The target is a DUF1805 domain-containing protein from Bacillota, and the sequence used may be just one domain of it.

Target sequence: MVINVQNIELKKGSVLGIEIDYPKTKFLSITVSNIGYVMCGILDVKILDALHLERRIIAAKIPGASNLMDLLSLQITEVTETAAKIGIKVGMTGEEAINGMLDAKIPK

The binder is an antibody Fv with a heavy chain (HC) and a light chain (LC), each numbered sequentially.

Starting design: VH: QVQLVQSGAEVKKPGASVKVSCKASGYTFPGYSINWVRQAPGQGLEWMGWIIPNAGVTNYAQKVQGRVTMTADTSTSTAYMDLRSLRSDDTAVYYCARKKFIQIGNRYISEWVWGQGTTVTVSS VL: DIVMTQTPLSLSVTPGQPASISCKSSQSLANLFGYNDLYWYLQKPGQPPQLLIYEASNRDSGVPDRFSGSGSGTDFTLKISRVEAEDVGIYYCMQDFTDSLTFGQGTKVEIK

The two are predicted to dock like this:
């Protein structure tokens, strides 16, 4: 099992990339500290909204990613309700969503 | 430069199916969603759904849910909309459109590039 | 789905006179930062729609300043200060707040 944690430098700031190799599964995420994250296709967005809506989770799912660069370039297919309310939309790239998180003065 | 070219007009009988193609050029096809919008004669625009070609993920309008299938072939940069069990009120011009997010300051807005439209006539 | 209701559905306007179109949404289109995901389009005869206004009030590049948008939340208005012959067509509001996009019914603007 390989765990790779790297700082990703973007035009608008630094974010944390996490890659974990499980048996037959690669976990991929990019986290904007204290704000939100984009994650590979294993993320269950519906459960976050159904069971944890009060936590106001800002998250987006990007299926088909093989590495952290794919999370930046591929398209979001699902967003949490709170992510939508800050302007993160289905069809955005991961980088576009992450830039939205970095730019936003996110209300608590 | 960015261009969406749709297949030609179709005449169909009720109960048949139609498959409209939308060939994209001038951009990285899998990177942007394709929306389908129709317009019946003398009526307004009706959104039918979208596809994200890279993931093959779709979302359909409730009115056409169950009768429509949207697909994409990334090797030919072509999107397809297949509408089944046609009725006379499916007579319309069918548009495909590429939706791209444009950064304005610290936020994004939607930019659409439209195909020329495909007339589908459903008559007995 | 968010229902978008336009009024009026038809306008007949003397050239040079103002026109006003209302669009009401069944729920708020404002995000948490106050930006409204509301667009205005003009469809001229025989053409696909073209963008006039984004975020309820911002004119797209090249759109004449006689077009103005206003409103927030659920109530939006498009105004044309002086209608010209080239403004003939069908005007639509569209919401992009949710992932299931919807258009208003359209407002046909004609010259008397």

The site on the target takes in Q75 and T77, a loop from K89 to T93, and helical residues including K85, I86, E96 and D103. Binder residues always carry HC or LC here, and the rest belong to the target. All structures and binding verdicts come from computation, with no experiment behind them. Each candidate is built from and compared with the incumbent, the best design so far.

Problem: HC Y108, in CDR-H3, rests against M92 and E96. What does HC Y108→W do?

Solution: The candidate is expected to be a much weaker binder, and the starting design stays. No reliable bound arrangement emerges, so new contacts cannot be described. Tryptophan is bulkier than tyrosine and lacks its hydroxyl, and either difference might spoil the fit.

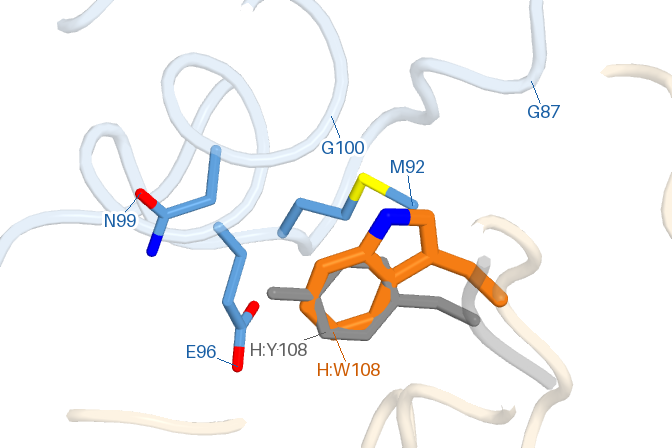
HC Y108→W near M92, E96 and N99, with the old side chain gray, the new one orange and target residues blue. Throughout, dashed lines are the polar contacts of just the one model drawn; the description keeps to bonds found in a majority of the models.

Problem: LC D99, in CDR-L3, lies against V90. How does LC D99→V fare opposite this nonpolar neighbor?

Solution: It is predicted to weaken binding and is dropped. Valine still touches V90, so the contacts do not explain the loss. Aspartate's charge or polarity may help the loop in some other way.

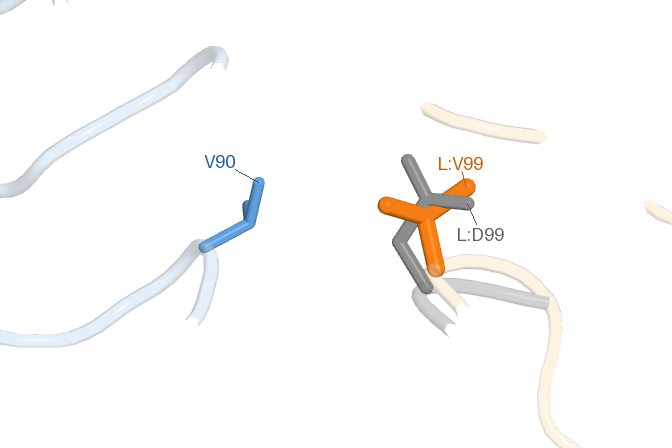
LC D99→V beside V90.

Problem: HC N54, in CDR-H2, only grazes L74 and Q75. What follows from HC N54→S?

Solution: The substitution is computed to be favorable and enters the incumbent. Serine grazes the same pair, while LC F33 loses a contact with K105. Neither accounts for the gain, though a smaller polar side chain may let the loop settle more comfortably.

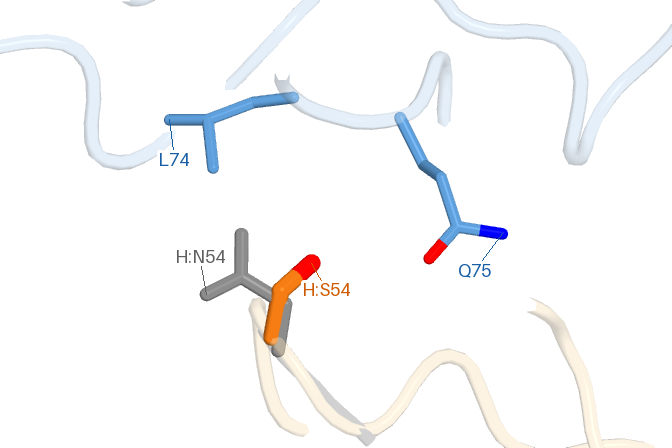
HC N54→S beside L74 and Q75.

Problem: HC Y108 contacts M92 and E96, and LC D99 contacts V90. LC L32, in CDR-L1, leans on K85 and shares a backbone-to-backbone hydrogen bond with it. What of HC Y108→R + LC L32→F + LC D99→Y?

Solution: Predicted binding weakens sharply, and the incumbent stands. The complex is too uncertain to read. Arginine could in principle pair with E96, but no benefit shows, and the blame cannot be divided among the three substitutions.

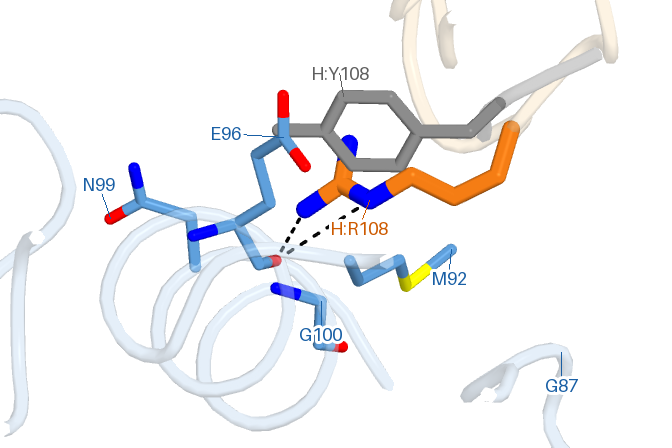
HC Y108→R near M92, E96 and N99.

Problem: LC F33, in CDR-L1, sits against I86, A104 and I106. Does adding a hydroxyl through LC F33→Y matter?

Solution: Predicted binding is about the same, so the substitution is not kept. Tyrosine holds on to I86 and A104 but not I106. The shared aromatic ring probably does most of the work.

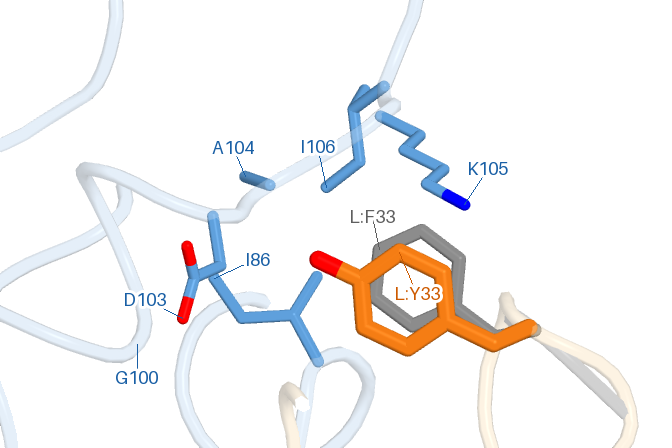
LC F33→Y near I86, A104 and I106.

Problem: HC A55, in CDR-H2, brushes P63 and T77. How does HC A55→S compare?

Solution: This candidate is expected to be a stronger binder and becomes the incumbent, which now has serines at HC 54 and 55. The same light contacts remain, leaving the gain unexplained. A small hydroxyl may suit a partly exposed loop position.

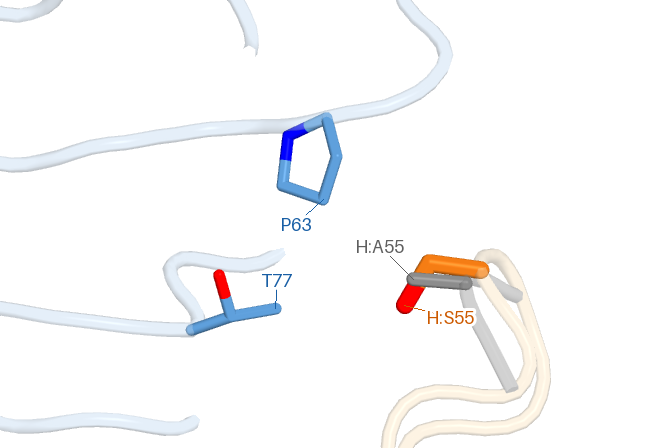
HC A55→S beside P63 and T77.

Problem: HC V57, in CDR-H2, meets T77, while HC Y108 meets M92 and E96, and LC D99 meets V90. What comes of HC V57→Y + HC Y108→D + LC D99→S?

Solution: The set is computed to be strongly unfavorable and is discarded. No dependable docking is found. Aspartate removes the ring beside M92 and could repel E96, although the other two substitutions may contribute.

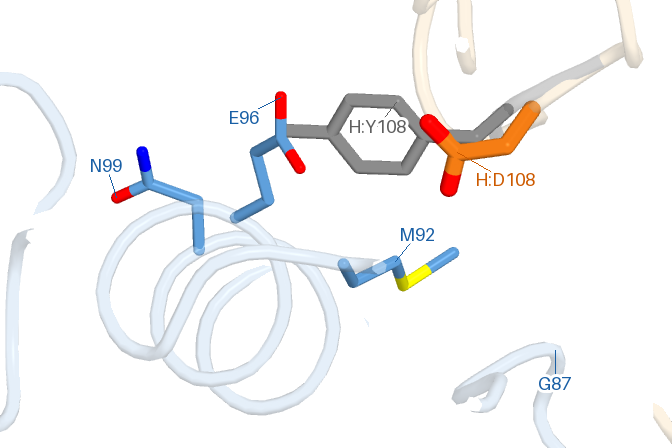
HC Y108→D near M92, E96 and N99.

Problem: HC Y32, in CDR-H1, makes only glancing contact with Q75. What does the larger ring of HC Y32→W bring?

Solution: A weaker binder is expected, so tyrosine stays. Tryptophan skims Q75 and E96, and HC S54 gains a hydrogen bond to Q75. These additions do not explain the decline, but the extra bulk may be awkward to house.

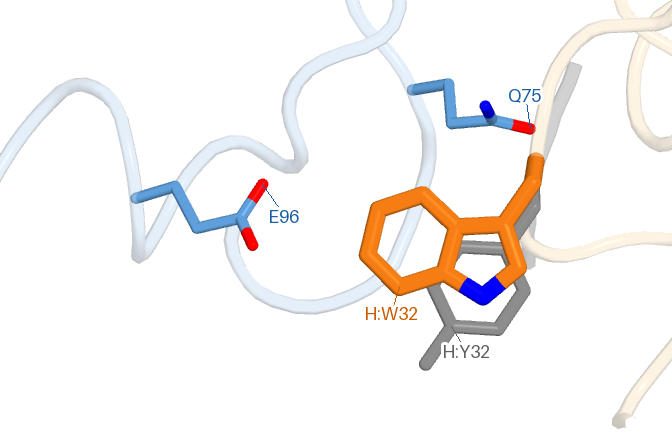
HC Y32→W near Q75 and E96.

Problem: LC Y35, in CDR-L1, has no lasting contact with the target. What happens with LC Y35→F?

Solution: The change is computed to be roughly neutral, and the incumbent remains. Phenylalanine makes no steady contact either, suggesting that this hydroxyl matters little to the interface.

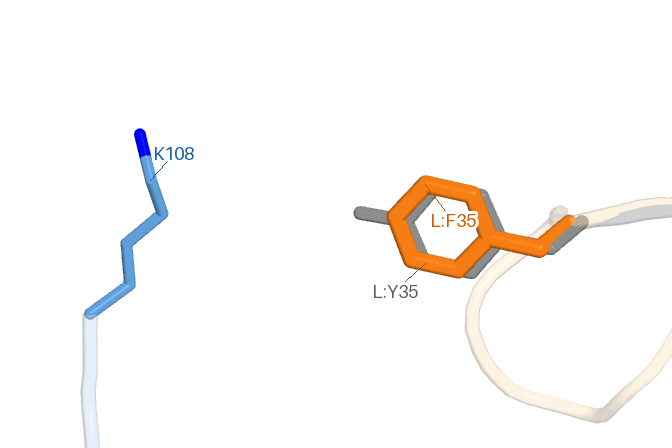
LC Y35→F, shown with K108.

Problem: HC G31, in CDR-H1, hydrogen-bonds to Q75 through its backbone. What is the effect of HC G31→L?

Solution: Leucine is predicted to weaken binding and is set aside. The backbone bond survives, and LC F97 gains contact with K85, so no lost interaction explains the result. A nonpolar side chain may be poorly suited to the surroundings of polar Q75.

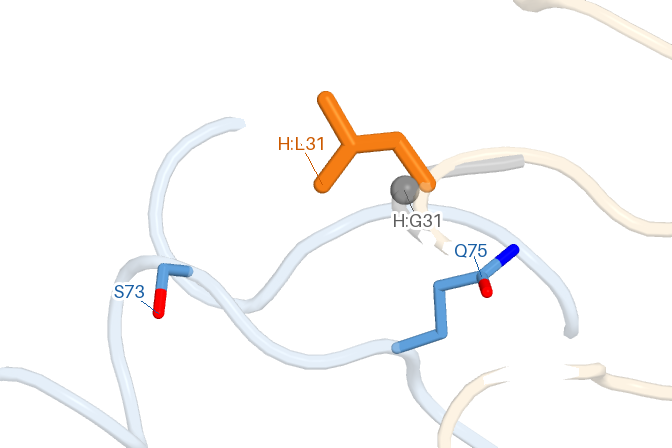
HC G31→L near S73 and Q75.

Problem: HC G31 has its backbone bond to Q75. HC F101, in CDR-H3, lies across K89, G91 and M92, and LC N31, in CDR-L1, just reaches K85. How does HC G31→R + HC F101→Y + LC N31→Y fare?

Solution: The combination is computed to be unfavorable, and none of it is kept. Yet HC R31 preserves the Q75 bond, and HC Y101 retains its packing while adding a hydrogen bond to the V90 backbone. LC Y31 rests on K85, G87 and K89 and hydrogen-bonds to K89. LC L32 also gains I86, and LC F97 gains K85. These contacts do not reveal the cause. New bonds may fail to repay the cost of displacing water or straining a loop.

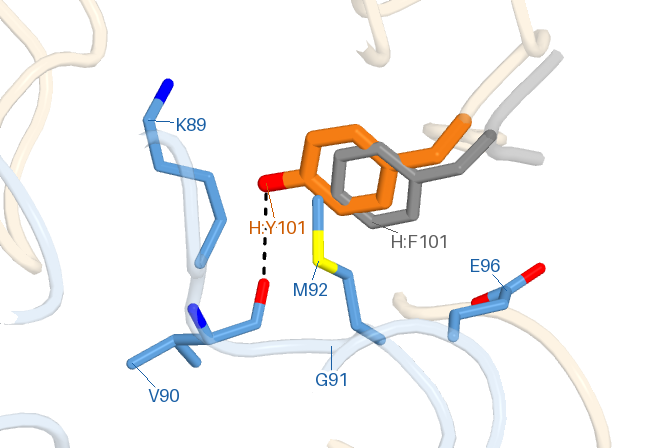
HC F101→Y near K89, V90, G91 and M92.

Problem: LC L32 rests on K85, and their backbones share a hydrogen bond. What does the isomer swap LC L32→I do?

Solution: Binding is expected to stay about level, and leucine is retained. Isoleucine keeps both interactions and also touches I86. A backbone bond can plausibly tolerate either of these similar side chains.

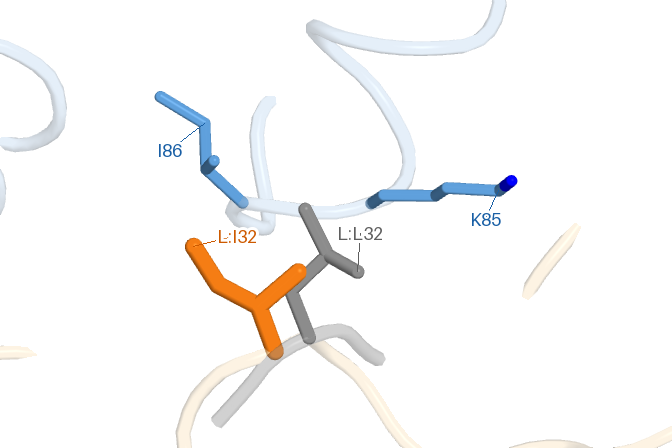
LC L32→I beside K85 and I86.

Problem: HC S54 lightly touches L74 and Q75, HC S55 does the same with P63 and T77, and HC Y108 lies on M92 and E96. What results from HC S54→Y + HC S55→N + HC Y108→F?

Solution: A far weaker binder is expected, and the incumbent holds. The model cannot place it on the target with confidence. Larger residues may crowd CDR-H2, or the hydroxyl of HC Y108 may be needed, but this candidate cannot separate those possibilities.

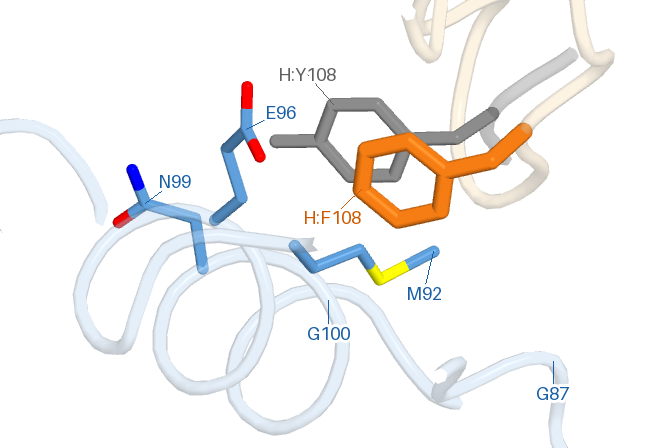
HC Y108→F near M92, E96 and N99.

Problem: HC G31 bonds to Q75 through its backbone, HC P53 in CDR-H2 scarcely touches Q75, and LC F33 rests on I86 and A104. What about HC G31→R + HC P53→T + LC F33→Y?

Solution: Together they are predicted to strengthen binding, and all three enter the incumbent. HC R31 gives up the backbone bond and only grazes Q75, G91 and T93. HC T53 hydrogen-bonds to Q75 through both backbone and side chain, HC S54 gains backbone-involving bonds to Q75, and HC I52 reaches V90. LC Y33 contacts I86 and K105 and hydrogen-bonds to the K105 backbone.

Replacing proline frees a backbone NH, and threonine adds a hydroxyl, which may help CDR-H2 engage Q75. Still, no single substitution can take the credit. LC F33→Y was neutral alone, and HC G31→R also appeared in an unfavorable combination.

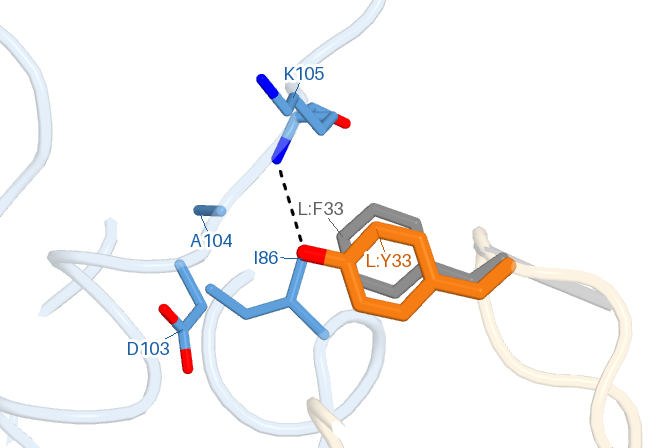
LC F33→Y near I86, A104 and K105.

The best design overall carries HC G31→R + HC P53→T + HC N54→S + HC A55→S + LC F33→Y. It is expected to be a much stronger binder than the starting design, and its interface is modelled with confidence.

Final design: VH: QVQLVQSGAEVKKPGASVKVSCKASGYTFPRYSINWVRQAPGQGLEWMGWIITSSGVTNYAQKVQGRVTMTADTSTSTAYMDLRSLRSDDTAVYYCARKKFIQIGNRYISEWVWGQGTTVTVSS VL: DIVMTQTPLSLSVTPGQPASISCKSSQSLANLYGYNDLYWYLQKPGQPPQLLIYEASNRDSGVPDRFSGSGSGTDFTLKISRVEAEDVGIYYCMQDFTDSLTFGQGTKVEIK

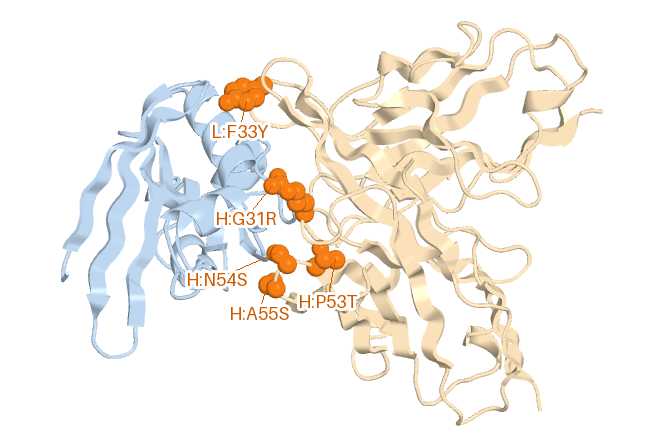
The whole final complex, with the target pale blue, the binder pale orange and side chains that differ from the start as orange spheres.

For this target, the predictions favor small hydroxyl-bearing residues at HC 53 to 55, with the first two hydrogen-bonding to Q75. Nonpolar HC W50, HC I52 and HC V57 cover V90 and T77 between them. In CDR-H3, the favored arrangement has HC F101 across K89, G91 and M92, HC Y108 against M92 and E96, and polar HC N106 beside D103.

On the light chain, the predictions accept leucine or isoleucine at LC 32 by K85, and phenylalanine or tyrosine at LC 33 by I86. K89 is held by a salt bridge from LC D37 and a hydrogen bond from the backbone of LC D96, though neither position was varied.

The predictions argue against leucine at HC 31, tryptophan at HC 32 and valine in place of LC D99. Above all, they favor keeping HC Y108: every candidate that replaced it lost a credible bound arrangement, although only tryptophan was tested alone.